User: The target is bacterial shikimate kinase.

Target sequence: MKNTVVLIGMPGAGKSTVGVVLAKKLGCRFVDSDLVIQERYGRLLHELIREKGVEGFWQLENDVNASLGGEGCVIATGGSAVYGREAMERFREKGTVVYLKLSCGELEERLGDLNQRGVTLRPGQTLKDLYEERCPLYEKYAHRTVECGEKMLREIVDEIAGGLK

Starting binder: DRDDEALEQLIRIVEAFLERSGQPHLLKEFEPLIRSAWYSDDWIDDLEDPFERLSKKLGSSFYFFN

Predicted structure:
Amino acid sequence: MKNTVVLIGMPGAGKSTVGVVLAKKLGCRFVDSDLVIQERYGRLLHELIREKGVEGFWQLENDVNASLGGEGCVIATGGSAVYGREAMERFREKGTVVYLKLSCGELEERLGDLNQRGVTLRPGQTLKDLYEERCPLYEKYAHRTVECGEKMLREIVDEIAGGLK
Amino acid sequence: DRDDEALEQLIRIVEAFLERSGQPHLLKEFEPLIRSAWYSDDWIDDLEDPFERLSKKLGSSFYFFN
Repeated sequence: MKNTVVLIGMPGAGKSTVGVVLAKKLGCRFVDSDLVIQERYGRLLHELIREKGVEGFWQLENDVNASLGGEGCVIATGGSAVYGREAMERFREKGTVVYLKLSCGELEERLGDLNQRGVTLRPGQTLKDLYEERCPLYEKYAHRTVECGEKMLREIVDEIAGGLK
Repeated sequence: DRDDEALEQLIRIVEAFLERSGQPHLLKEFEPLIRSAWYSDDWIDDLEDPFERLSKKLGSSFYFFN
């Protein structure tokens, strides 16, 4: 039986791109939890955040994520998934949680101007502030951390796959 | 099958990224390249070329896909 792999990390870590490639390499399904949330609620994520507030969204995200991973697959999570304690504990019970880690500077480089605008920030919060808030949570829940800086896609995917044996 | 499903998920990710960047017209150029790479013998290495080309056109790394 294949174990579920759950990718966590900041916006810009490449969770969906790494995830879909990893799923093909492992011969299993790829699940993007953000798309599952949108499908179940019939709304875009930013609409849910606007309607429910950030903490209300974290609860919805937790509820959806807690329902995932019943069979072996690769799950790419949203950057805020780690605020959902129940879901993260279930992911750790049923699979391997892999933190795709980069420095804040590397994330800024990867995101560029366009994608930084798409990162949800509280009023006055910078990307660095968000990074410092979330990194302890990513480290807390991760079984494994992959340092992604200066690595090619193949190297990251091979490192994840090789560590699952 | 699940390989085909994963490819369609990847195409959807690229489409959303292009829409966010204001360049949805580039999907027509890149989708065939990604589909061709996906089914090639050296598929993981072959994917890196269209991903790098996308990144250069948009000034962002392909690793920032959520």

All structures and outcomes here are model predictions, untested by experiment.

What does Q9->R + W38->Y + L47->I + F65->Y do to the binder?

Advisor: It is computed to be strongly unfavorable. R9 trades a hydrogen bond to the target's F30 backbone for a salt bridge with its D32. Y38 loses target V20, Y65 leaves target T17, and I47 makes no lasting contact.

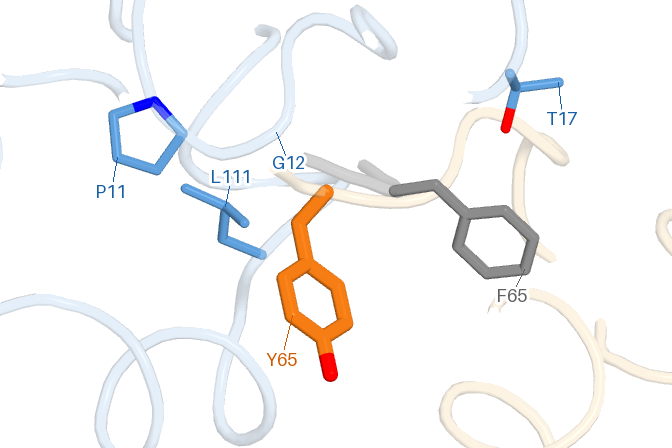
F65->Y near target G12, T17 and L111, with the old side chain gray, the new orange and target residues blue. Each close-up shows one of several predicted models, with close polar atoms joined by dashes; some don't hold up in repeat predictions, and the text doesn't count them.

User: What about L10->F + F17->D + S21->N + E48->A?

Advisor: This variant is expected to hurt badly. F10 still meets target V20, and binder positions 17 and 21 were already peripheral. The likeliest cost is A48, too short to keep the glutamate's hydrogen bonds to the target's L153 and R154 backbone.

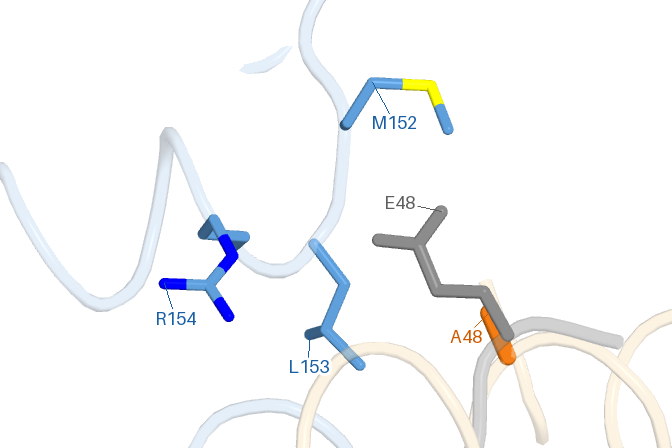
E48->A beside target M152, L153 and R154.

User: And I13->H + L47->Y + F51->W?

Advisor: The result is computed to be very unfavorable, with no reliable placement of the binder. I13 lay against target S16 and F30, and F51 against target T17 and L153. Bulkier rings may not fit, but there are no new contacts to judge by.

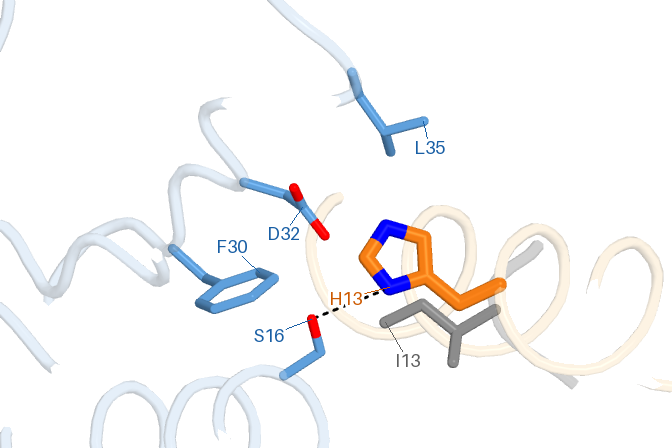
I13->H near target S16, F30, D32 and L35.

User: How does I44->E + F65->Y + N66->Y fare?

Advisor: It is expected to hurt. The binder shifts, and both tyrosines reach target R117. E44 gives up nonpolar contact with target V21 and pairs with target K25, but sits near the like-charged D158.

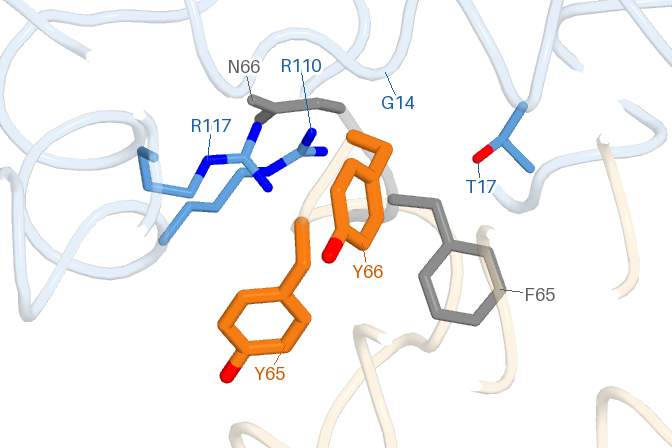
N66->Y + F65->Y near target G14, R110 and R117, with the old binder overlaid on the new pose.

User: What happens with S36->K + W38->F + S61->K?

Advisor: These substitutions are computed to be unfavorable. Binder position 36 stays out of contact, while F38 and binder L10 both lose target V20. K61 replaces a backbone hydrogen bond to target R110 with nearby like charges.

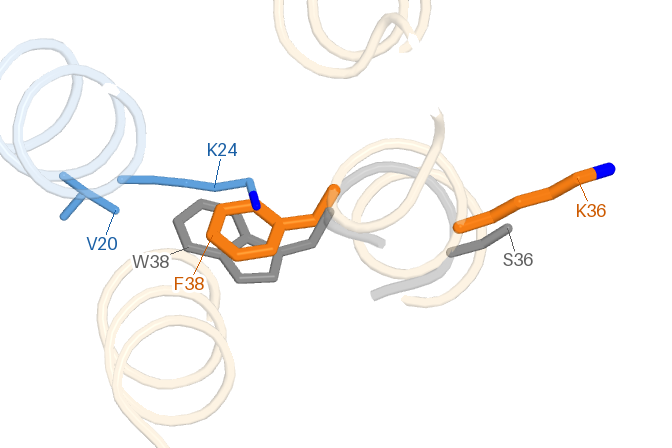
W38->F + S36->K, shown with target V20 and K24.

User: And I13->V + D45->Y + F64->Y + F65->H?

Advisor: Together they are expected to hurt. Y64 and H65 hydrogen-bond to target R110, but the smaller V13 loses target F30, and Y45 forfeits the aspartate's salt bridge with target R154. Those losses may outweigh the gains.

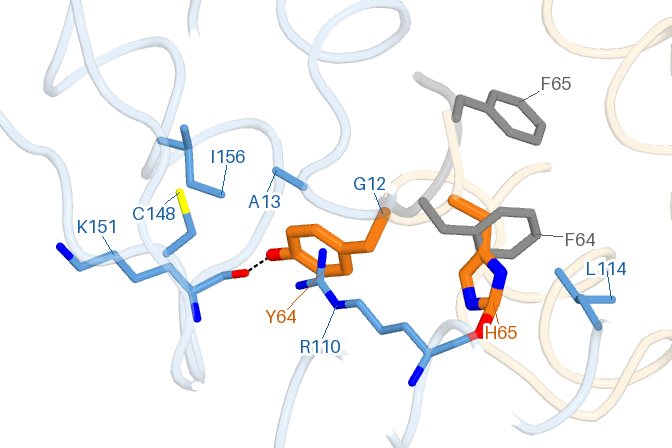
F64->Y + F65->H near target R110, K151 and I156.

User: What about R2->F + D3->N + I13->V?

Advisor: The combination is computed to be unfavorable. F2 lies along target G27 to R29, without the arginine's hydrogen bond. N3 reduces a salt bridge with target K24 to a hydrogen bond, and V13 only grazes target S16. The binder shifts, drawing its E48 and F51 off target L153.

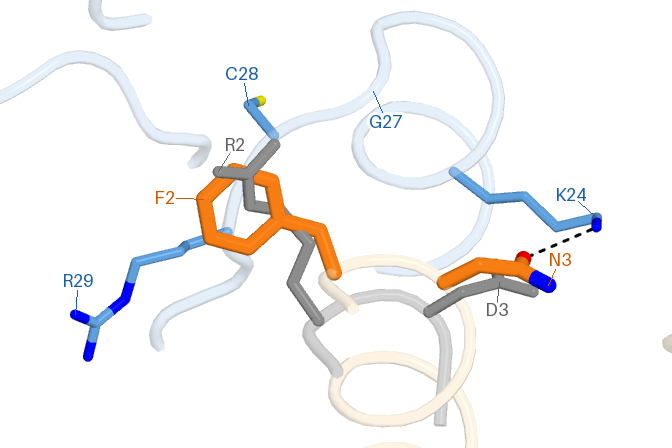
R2->F + D3->N beside target K24, G27, C28 and R29.

User: How about R2->L + A6->L + W43->Y?

Advisor: This is expected to help, and it becomes the running best. Where alanine hardly reached target V20, L6 nestles against the target's V20, A23, K24 and F30, plausibly filling a nonpolar gap. Y43 stays against target V21 and K24 and adds hydrogen bonds to the V21 and K25 backbone. L2 covers the same stretch as the arginine, minus its hydrogen bond. No substitution can be credited alone.

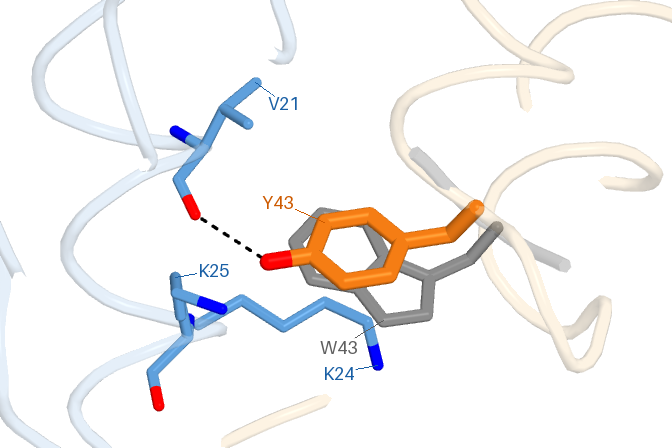
W43->Y beside target V21, K24 and K25.

User: Building on that, what does S61->K + Y63->R + F64->V do?

Advisor: It is computed to be about neutral and is not kept. In the running best, S61 and F64 touch target R110, and Y63 touches target T17 and L153. Instead, K61 brushes target E109, R63 hydrogen-bonds to the target's K151 backbone, and V64 meets target G14, apparently an even trade.

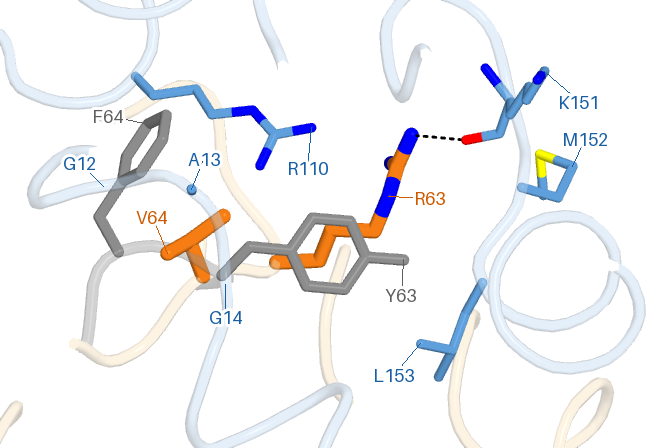
F64->V + Y63->R near target G14, R110 and K151.

User: And I13->S + S61->E + F64->Q?

Advisor: That variant is expected to hurt. E61 gains a backbone hydrogen bond to target R110, but Q64 loses its hold there, and S13 gives up the isoleucine's fit against target S16 and V20. Lost nonpolar contact is a plausible cause.

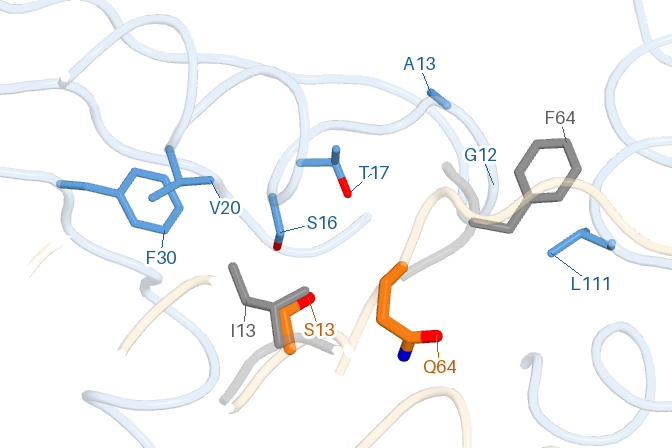
F64->Q + I13->S near target G12, S16 and V20.

User: What about E48->Q + S61->K + Y63->R + F65->P?

Advisor: It is computed to be favorable and becomes the running best. Q48 keeps the hydrogen bond to target L153, though not to R154. K61 moves to target E109, R63 leaves target T17 and L153 for a salt bridge with E150, and P65's backbone hydrogen-bonds to target T17. Binder F64 now settles against target T17 and L153. K61 and R63 brought no gain alongside V64, so the benefit may depend on this rearranged tail.

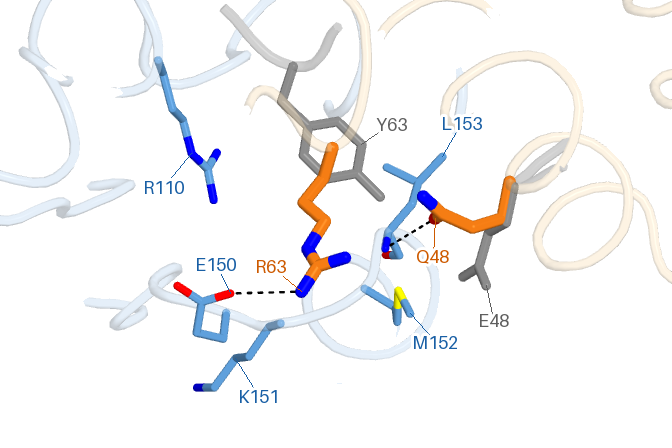
Y63->R + E48->Q near target E150, M152 and L153, with the old binder overlaid on the new pose.

User: From there, how does W38->E + I44->L + K61->E fare?

Advisor: It is expected to hurt considerably. E38 forms a salt bridge with target K24 but uncovers V20, L44 loses target L153 and V157, and E61 leaves the similarly charged target E109. Binder Y43 and Q48 also lose their hydrogen bonds to the target backbone.

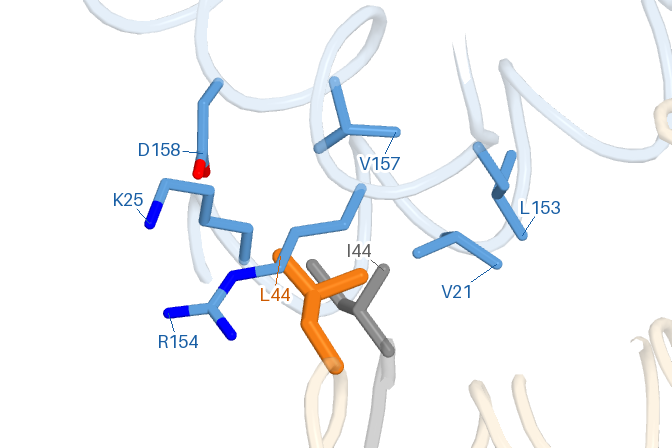
I44->L among target V21, L153, R154 and V157.

User: And R12->F + W38->F + S55->L?

Advisor: Little change is expected, so the running best stands. F38 and binder L10 again lose target V20, perhaps offset by F12 newly reaching target L35. Binder position 55 remains out of contact.

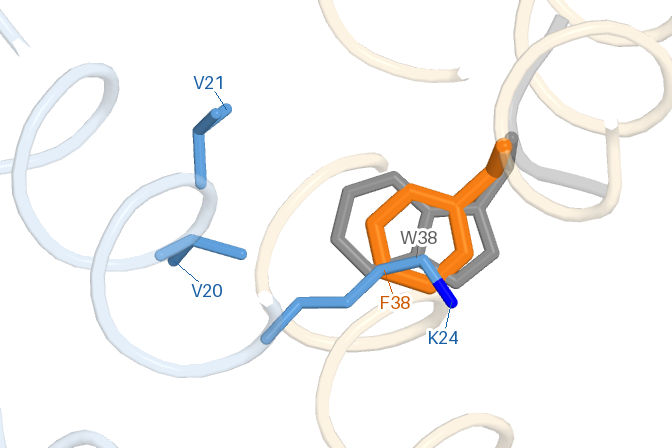
W38->F beside target V20, V21 and K24.

User: What does I13->H + I44->D + L58->I + F64->M do?

Advisor: It is computed to be highly unfavorable, and the binder shifts. D44 pairs with target R154 but abandons the nonpolar patch and approaches the acidic target D158. H13 loses target V20, M64 retains only target T17, and I58 makes no lasting contact.

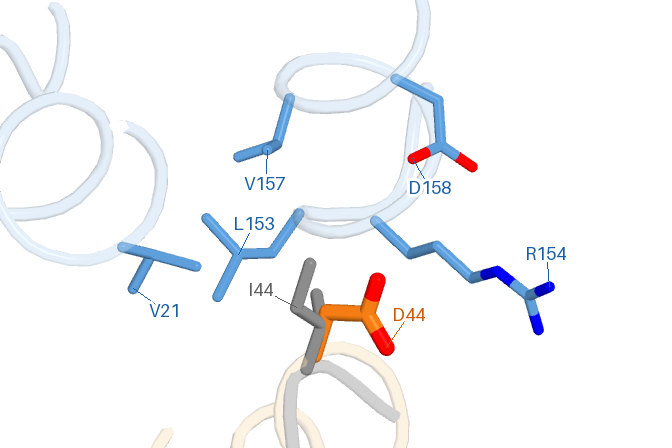
I44->D near target V21, R154 and D158.

User: How about I44->V + L58->V + R63->K + F64->Y?

Advisor: This is computed to be roughly neutral and is not carried forward. V44 and Y64 preserve most of the old contacts, including target L153, and V58 is peripheral. K63 loses the salt bridge with target E150, while binder K61 gains one with target E109.

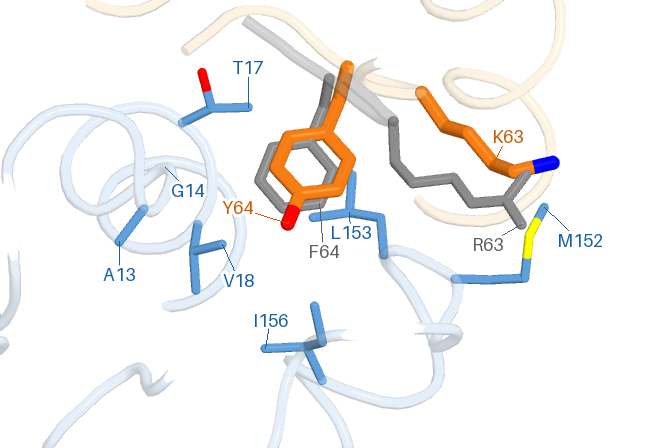
F64->Y + R63->K near target T17, V18, M152 and I156.

User: And D3->E + I44->L + F64->T + P65->A?

Advisor: These are expected to hurt. E3 keeps the salt bridge with target K24, and L44 holds the isoleucine's contacts this time, which points toward the tail. T64 leaves the site around target V18 and I156 for G12, R110 and L111, and A65 loses the hydrogen bond to target T17.

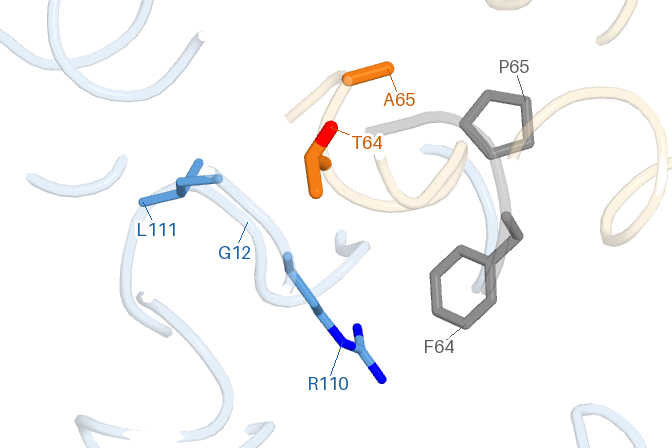
F64->T + P65->A near target G12, R110 and L111, with the old binder overlaid on the new pose.

User: What about L47->M + L58->W + F64->I + N66->H?

Advisor: The variant is computed to be strongly unfavorable. M47 gains target L153, but W58, I64 and H66 find no stable partner. The phenylalanine's contacts, the asparagine's hydrogen bond to target G12 and binder R63's salt bridge all disappear, suggesting that the tail comes loose.

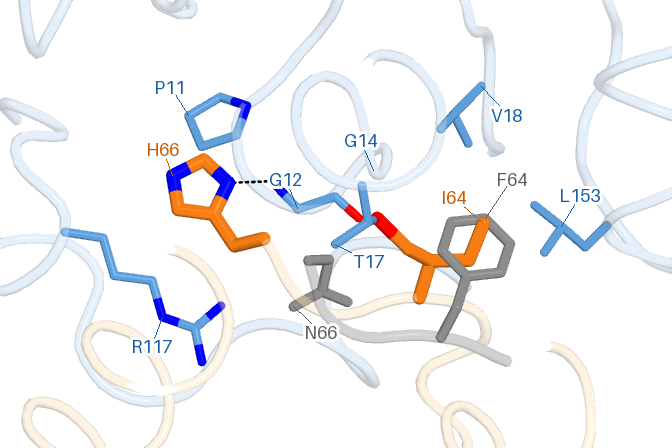
F64->I + N66->H near target G12, T17, V18 and L153.

User: Which design is best overall, and what does this target want?

Advisor: The best predicted design carries R2->L + A6->L + W43->Y and E48->Q + S61->K + Y63->R + F65->P, and its modelled interface is confident.

Final binder: DLDDELLEQLIRIVEAFLERSGQPHLLKEFEPLIRSAWYSDDYIDDLQDPFERLSKKLGSKFRFPN

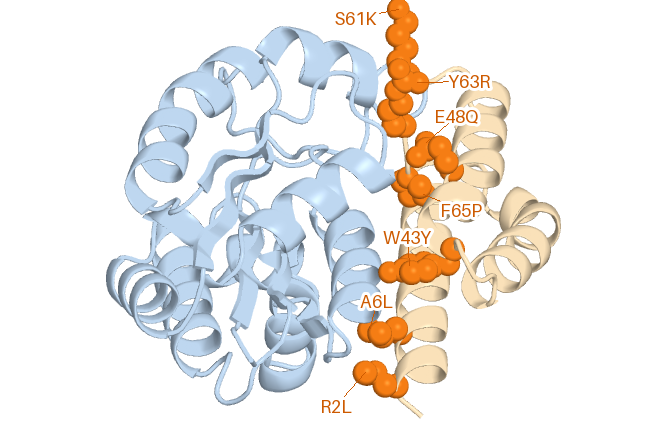
The final complex, with the target pale blue, the binder pale orange and side chains changed from the start as orange spheres.

Since substitutions came in groups, individual preferences are inferences. The predictions favor nonpolar cover along the target's V20 to K24 helix, from binder L6, L10, I13 and W38, with Y43 adding hydrogen bonds to the target backbone. Around target L153, they favor a branched nonpolar residue at binder position 44, F51, a hydrogen-bonding side chain at 48 and, in the final tail, an aromatic ring at 64. Charges complement the target at the edges: binder D3 with K24, D45 with R154, K61 near E109 and R63 with E150.

The predictions argue against replacing binder I13, placing an acid at 44 near target D158, shortening 48 to alanine, removing the ring at 64, or trading nonpolar contact for a salt bridge.